The target, a heptosyltransferase from Porphyromonas: MAHYLIVRTSSLGDVALSLRLVYAVAKQYPEHRFTYLMKPSITGILVSPPHNLEAMAIDIKHSDRTLFGLISLSNKLIYDRFDAIIDLQRSWRSRFLSRRLRCCRARIRCTRIAKSAVVKRCQEHIPLSDAEQMLSLFADTFARAGLHVQAPHPSFPRIHYPEIHPNPFSIGIAPLQGEQPIQDDFERTAGLVSALREAFPHATFYLLGVKKELFSKYSDLFELLPRGVNFITGLSFAHELAYLSQLSCLITVDNSMAHLARLMDTPFIEIPSIHTEENTLLSIIHQIQSITSEQPVSHECENQ

The starting design, a 75-residue minibinder: SEAEDLANLRFVLRFTDDDLNGNGDDDDDDDGSDLDDDFFEFLAEYIEEFNERHPDLAYKIIVDEDGNFVKVVKI

Co-folded model of the target and the binder:
């Protein structure tokens, strides 16, 4: 019976990528305890966790970059008497924490994720996605610590909300990557929605990945979006994930939203930016057809 | 307390020296140091706050001609 500290404080996307694996580990080893160290803003991602898995918030980066804060956190972690550390971050901060803990209990086993140089080499010679490679490195780290689970990992838990009605066809759009949107972001999003409505007249549209504070701060820009788009903001993390899980597909410029869609088994299309150029729009429509099996409307298909 | 703060300072300095001298677990000495991010800004802030708390025990960061960290010494 051992208490494991799992260290991955950022990013939201990388935490999301690890969670099916971490849930599988916790379920397969119910005799052990697992504490996942993550940013306060991310702790809500632990939807319906196994009873032996909990999140612990680290706010050292929020309290800003003091070694005093990191020492204080490490002193608190010493009281929790961890037996092992699974370092998925491989940063100076994670190494500092492990060294502090091992100074008090030298027998603490620390297993660190392998360097990402393996990812770069494999991408040059073997066609493997960055996400699949990173998940493989996470699983390897647990395996070297004696925690073995087999892929595929179980589906992530979902909470049922009665106000979330199943739609026959729904398209989510996560159009923002930063917190300082400009008018072009909204105009391009409006153009995308208009083109998709023309291609899929029965689709219901959702806007995701926008914090409530951004809606308040940039309300004039959000008024540029077409009427009838459902804005999903100001909800708990679990509630937003429930909306995400019900989408037929997600179109996103935000890598973290793509990882959240992957977590929820929601088909997604990751694009670097929203463009309204005709060939780009036709490519997006084709990709939606491919991943959802929904057929776009063709009003002038006379030569078929 | 002063004793606790001094013990913490010694830990921070040992952690820094161990990484810079290749006592880390990385294969590449030059590229393997975890300390090539913003760590040294945090170290400078830590030393400054320590000196503010303990003016009679002041420490100074020594850098080379290129501005690279060398060591920490007592004034």
């Amino acid at each position: 019976m051992a208490h494991y500290l799992i260290v991955r404080t950022s990013s939201l996307g990388d935490v999301a990528l690890s969670l099916r694996l971490v849930y599988a580990v916790a379920k397969q080893y119910p005799e052990h305890r697992f504490t996942y160290l993550m940013k306060p803003s991310i702790t809500g991602i632990l939807v319906s966790p196994p009873h032996n898995l909990e999140a612990m918030a680290i706010d050292i980066k929020h309290s800003d970059r003091t070694l005093f804060g990191l020492i204080s956190l490490s002193n608190k972690l010493i009281y929790d008497r961890f037996d092992a550390i699974i370092d998925l971050q491989r940063s100076w901060r994670s190494r500092f924490l492990s060294r502090r803990l091992r100074c008090c209990r030298a027998r603490i086993r620390c297993t660190r994720i392998a360097k990402s140089a393996v990812v770069k080499r494999c991408q040059e010679h073997i066609p493997l996605s960055d996400a699949e490679q990173m998940l493989s490195l996470f699983a390897d780290t647990f395996a070297r610590a004696g925690l073995h689970v087999q892929a595929p990992h179980p589906s992530f838990p979902r909470i049922h909300y009665p106000e979330i009605h199943p739609n026959p066809f729904s398209i989510g759009i996560a159009p923002l990557q930063g917190e300082q949107p400009i008018q072009d972001d909204f105009e391009r999003t409006a153009g995308l929605v208009s083109a998709l409505r023309e291609a899929f007249p029965h689709a219901t549209f959702y806007l995701l990945g926008v914090k409530k504070e951004l809606f308040s701060k940039y309300s004039d820009l959000f008024e540029l979006l077409p009427r009838g788009v459902n804005f999903i903001t100001g909800l708990s993390f679990a509630h937003e994930l429930a909306y995400l899980s019900q989408l037929s597909c997600l179109i996103t410029v935000d890598n973290s939203m793509a990882h959240l869609a992957r977590l929820m088994d929601t088909p997604f299309i990751e694009i670097p930016s929203i463009h309204t150029e005709e060939n780009t729009l036709l490519s997006i429509i084709h990709q939606i057809q491919s991943i959802t099996s929904e057929q776009p409307v063709s009003h002038e298909c006379e030569n078929q | 307390s002063e004793a606790e703060d001094l013990a913490n300072l010694r830990f921070v300095l040992r952690f820094t020296d161990d990484d810079l001298n290749g006592n880390g677990d990385d294969d590449d000495d030059d590229d393997g140091s975890d300390l090539d991010d913003d760590f040294f800004e945090f170290l400078a802030e830590y030393i400054e706050e320590f000196n503010e708390r303990h003016p009679d025990l002041a420490y100074k960061i020594i850098v080379d001609e290129d501005g690279n960290f060398v060591k920490v010494v007592k004034i």

The site was a largely helical patch where the target's hydrophobic L67, F68, I71, W92 and F96 lay among arginines, including R93, R95, R99 and R100. The binder covered it with two helices joined by an aspartate-rich loop. None of these binders was made or assayed, so every structure and outcome here is a prediction.

## Design 1: D34->L

In the binder's loop, D34 rested against target W92 and formed salt bridges with R95 and R112. With leucine there, computed binding went up. L34 gave up the bridges and nestled among target R90, S91, W92 and R95, while binder D36 gained a hydrogen bond to W92. Covering the tryptophan ring and the arginines' hydrocarbon stems was probably worth more than the lost charge pairs. This became the working design.

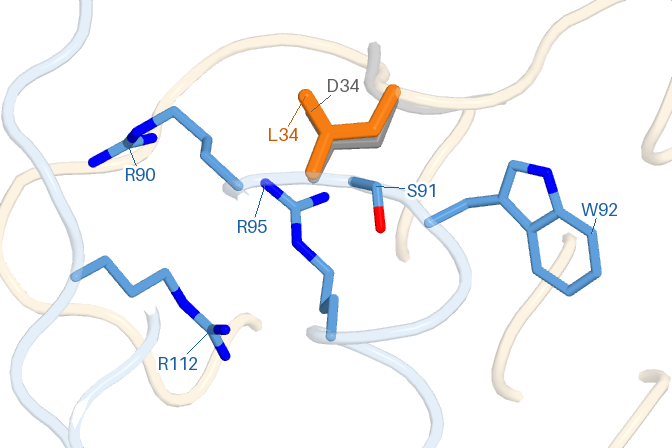
D34->L beside target R90, S91, W92, R95 and R112, with the old side chain gray, the new one orange and target residues blue. Here and below, any dashes link polar atoms that lie close in one sampled model; the description keeps to bonds found in a majority of the models.

## Design 2: F50->L

F50, on binder helix 2, only grazed target F68. The substitution was predicted to be neutral and was not kept. Leucine was just as peripheral, suggesting that the aromatic ring had contributed little to the interface.

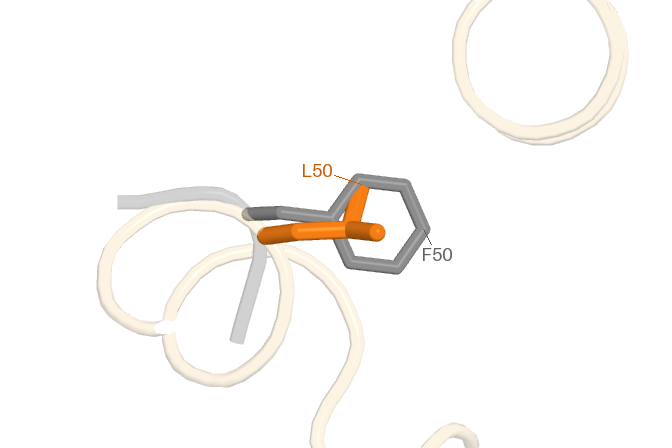
F50->L, with no target residue near enough to draw.

## Design 3: F15->D + L34->F

F15, on binder helix 1, lay against target R95, F96 and R99, while L34 touched R90, S91, W92 and R95. The pair was strongly disfavored by the calculation. No reliable pose emerged, so there were no new contacts to read. A charge beside F96 or crowding at the loop could have been responsible, but the two effects could not be separated.

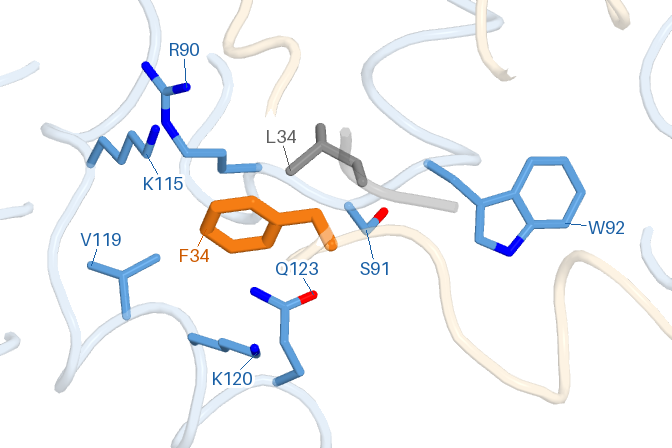
L34->F, with target residues including R90, S91, W92 and K115.

## Design 4: F11->I

From helix 1, binder F11 reached target F96, R99, R100 and C103. Isoleucine underperformed the working design in silico. It held on to F96 and R100 and picked up I71, but lost R99 and C103. A shorter, branched side chain apparently could not span the surface that the flat ring had covered.

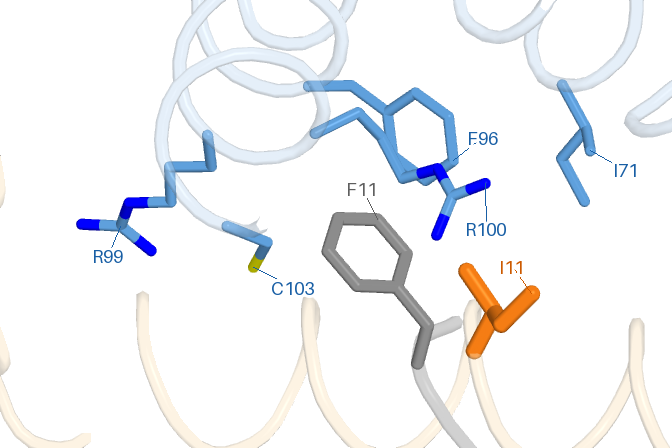
F11->I among target I71, F96, R99, R100 and C103.

## Design 5: F15->I

This time binder F15, the partner of target R95, F96 and R99, was changed alone. Computed binding fell sharply. I15 touched only F96, and salt bridges from binder D18, D19 and D30 were lost, although D19 found a new partner in target R99. The ring may have both covered the arginine stems and positioned their charged tips for the surrounding acids.

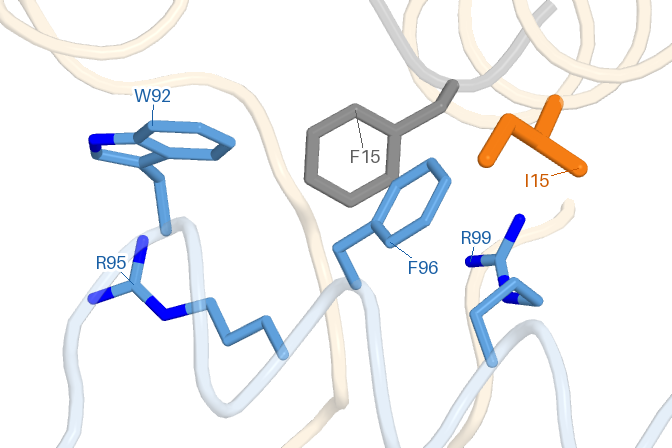
F15->I with target W92, R95, F96 and R99.

## Design 6: F39->I

On binder helix 2, F39 touched both target L67 and W92. The substitution was predicted to be strongly deleterious. Isoleucine kept only W92, and binder L34 came away from target S91, W92 and R95. The phenylalanine seemed to tie two parts of the hydrophobic patch together while supporting the neighboring loop.

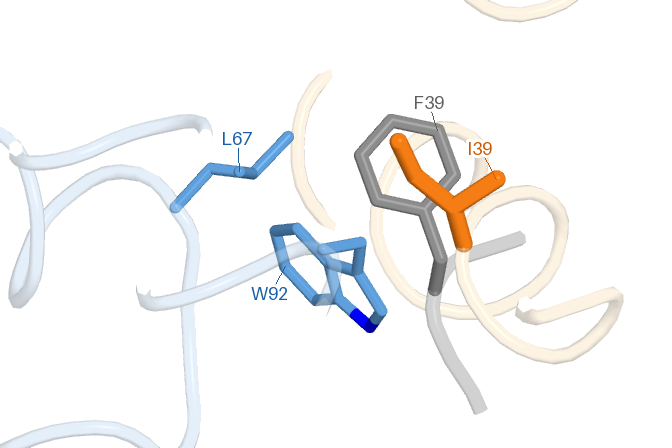
F39->I next to target L67 and W92.

## Design 7: G24->D + D29->G

In the binder's loop, G24 made a backbone hydrogen bond to target R99, and D29 only brushed R90 and R144. This design scored about level with the working design, which stayed in place. Neither new residue held a lasting contact with the target. Both positions probably mattered little, though opposing effects could have cancelled.

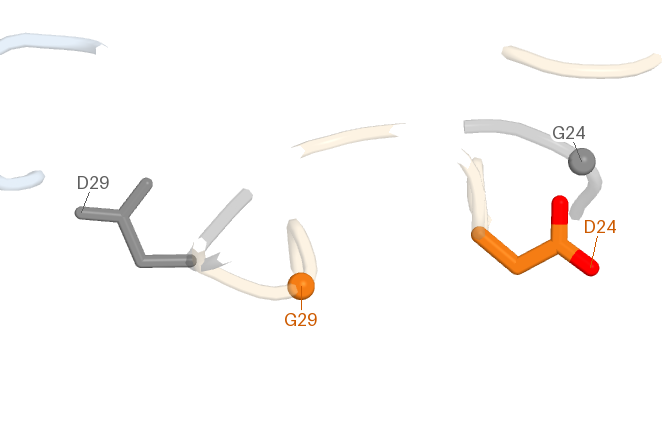
G24->D + D29->G, with the old binder overlaid on the new pose and no target residue close enough to show.

## Design 8: F11->Y + F15->I

Between them, binder F11 and F15 covered target R95, F96, R99, R100 and C103. The double substitution scored far below the working design, and the binder could not be placed with confidence. F15->I had caused a large drop alone and may have sufficed here, so the effect of tyrosine at position 11 remained unknown.

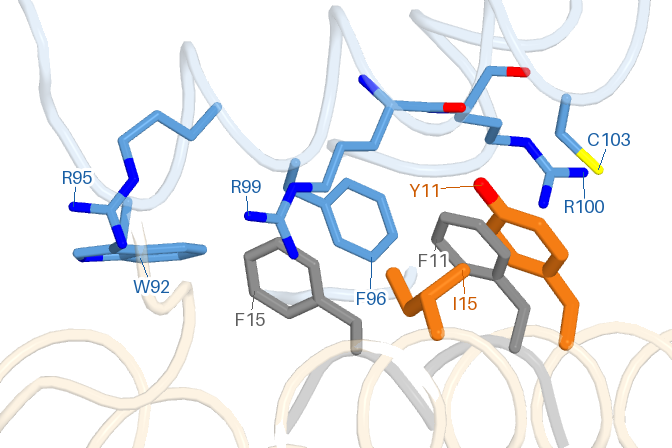
F11->Y + F15->I with target W92, R95, F96, R99, R100 and C103.

## Design 9: D38->E

D38, on binder helix 2, formed a salt bridge with target R93. Computed binding was essentially unchanged by glutamate, and aspartate was retained. The longer acid made the same bridge, so this pairing appeared to tolerate an extra methylene group.

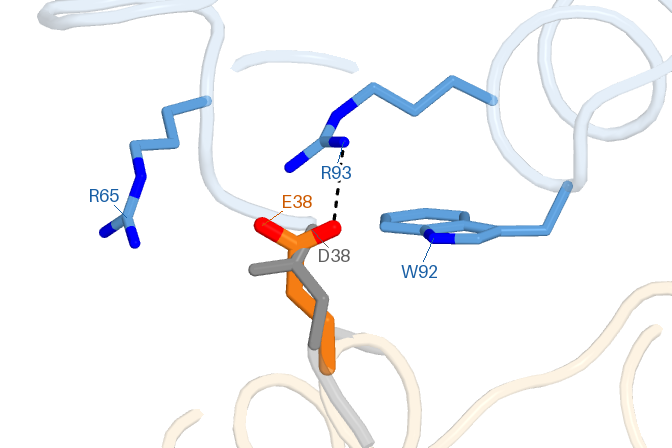
D38->E near target R65, W92 and R93.

## Design 10: D25->E

In the working design, loop residue D25 was paired with target R95. The calculation neither favored nor disfavored the substitution, which was left behind. E25 lost the bridge and merely skimmed target R99. With so many acids nearby, this particular charge pair was probably dispensable.

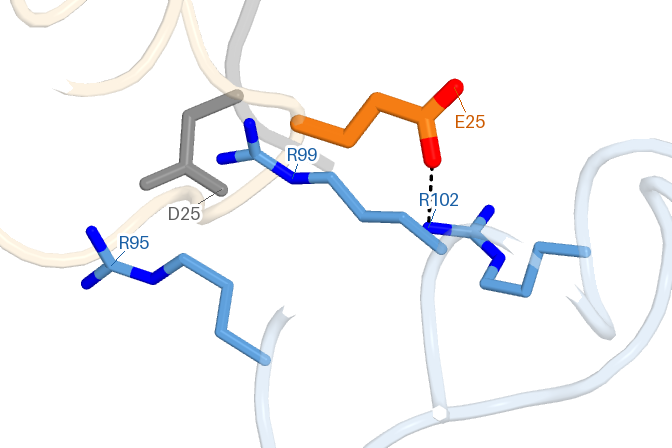
D25->E with target R95, R99 and R102.

## Design 11: F11->D + E45->Y

Binder F11 sat against target F96, R99, R100 and C103, whereas E45, on helix 2, hardly reached T66 and F68. The combination underperformed by a wide margin in silico. D11 was left with a salt bridge to target R100, Y45 settled against T66, and binder F39 lost target L67. Removing the F11 ring was the likelier cause, given design 4, but neither substitution was tried alone.

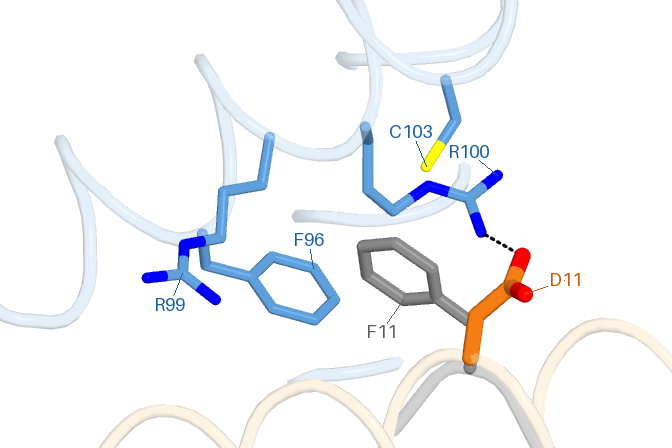
F11->D facing target F96, R99, R100 and C103.

## Design 12: D30->E

D30, another acid in the binder's loop, bridged to target R95. Lengthening it was predicted to be neutral, and the working design stood. E30 reached R90 as well as R95, but salt bridges on a flexible loop compete with water, which may explain why the addition brought no clear gain.

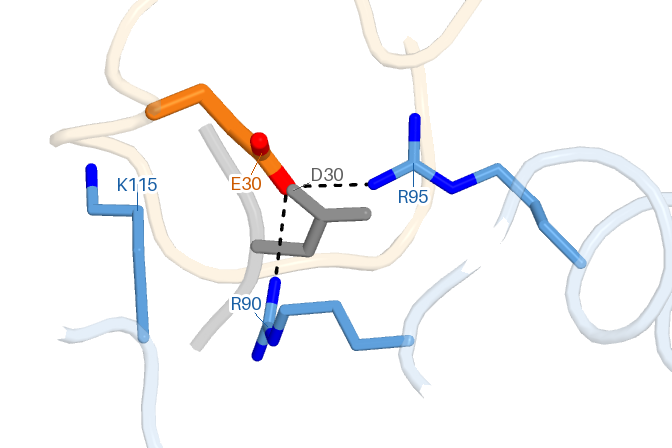
D30->E with target R90, R95 and K115, the old binder superimposed on the new pose.

## Design 13: D19->E

On binder helix 1, D19 also paired with target R95. The glutamate version scored about the same as the working design and was not adopted. E19 bridged to both R95 and R99, while binder D30 lost R95 and L34 slipped off target W92. The gains and losses may simply have balanced.

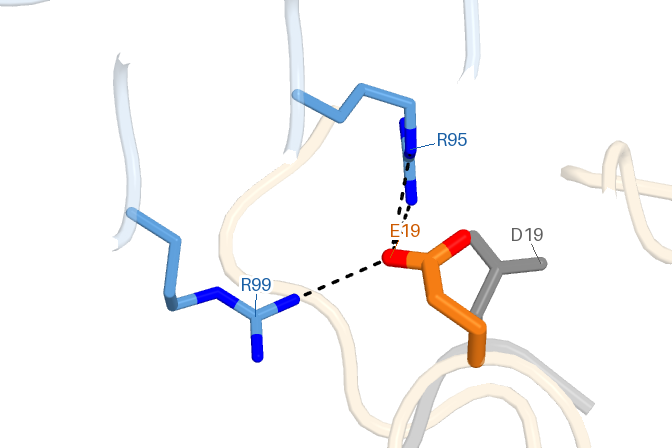
D19->E beside target R95 and R99.

## Design 14: G32->E + F42->L

G32, in the binder's loop, had only glancing contact with target R95 and K115, and F42, on helix 2, leaned on R65 and T66. Together the substitutions were favored by the calculation, and both entered the working design. E32 formed a salt bridge with target K115, L42 lay against R65 and W92, and binder D28 gained a bridge to R95. The new charge pairs, the added cover on W92, or both could explain the gain, since neither substitution was isolated.

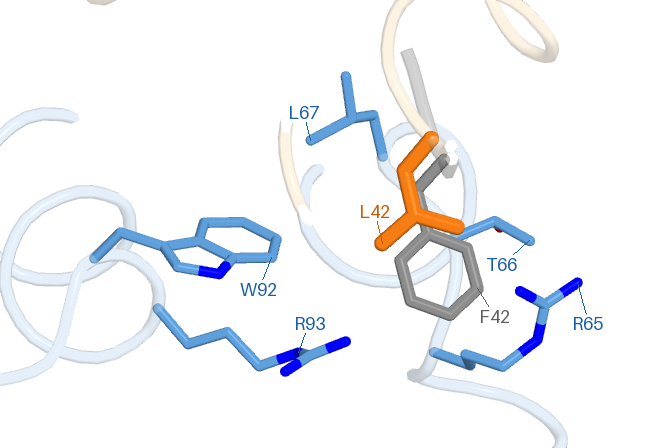
F42->L among target R65, T66, L67, W92 and R93.

## What this target wants

The best design overall was design 14, which carried G32->E + D34->L + F42->L. It scored far above the starting design, with a confidently predicted interface.

Its sequence: SEAEDLANLRFVLRFTDDDLNGNGDDDDDDDESLLDDDFFELLAEYIEEFNERHPDLAYKIIVDEDGNFVKVVKI

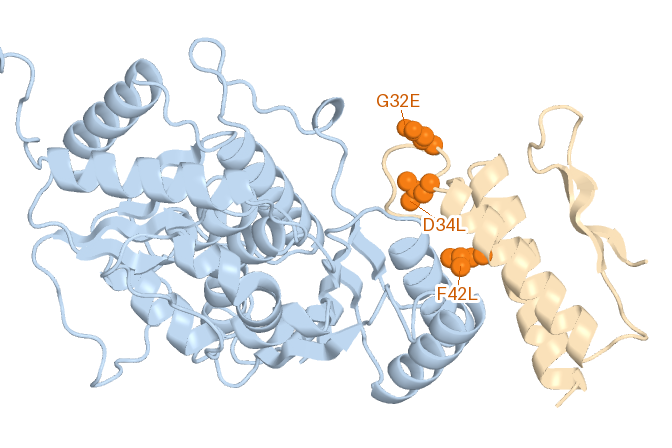
The final complex, with the target pale blue, the binder pale orange and the side chains from G32->E + D34->L + F42->L as orange spheres.

The predictions favored a hydrophobic center with an acidic border. Binder F11, F15 and F39 appeared to carry the interface, the first two around target F96 and its neighboring arginines, the third across L67 and W92. Phenylalanine was preferred to isoleucine at each, especially at 15 and 39. Beside target W92, leucine was favored over aspartate at binder position 34, while leucine at 42 was favored in combination with glutamate at 32.

Around that center, acids complemented the target's arginines and K115, but their length mattered little: aspartate and glutamate scored alike at binder positions 19, 25, 30 and 38. The move to avoid, by these predictions, was replacing a central ring with a smaller branched side chain. Acids at 11 or 15 also looked unpromising despite the nearby arginines, although they were seen only alongside other substitutions.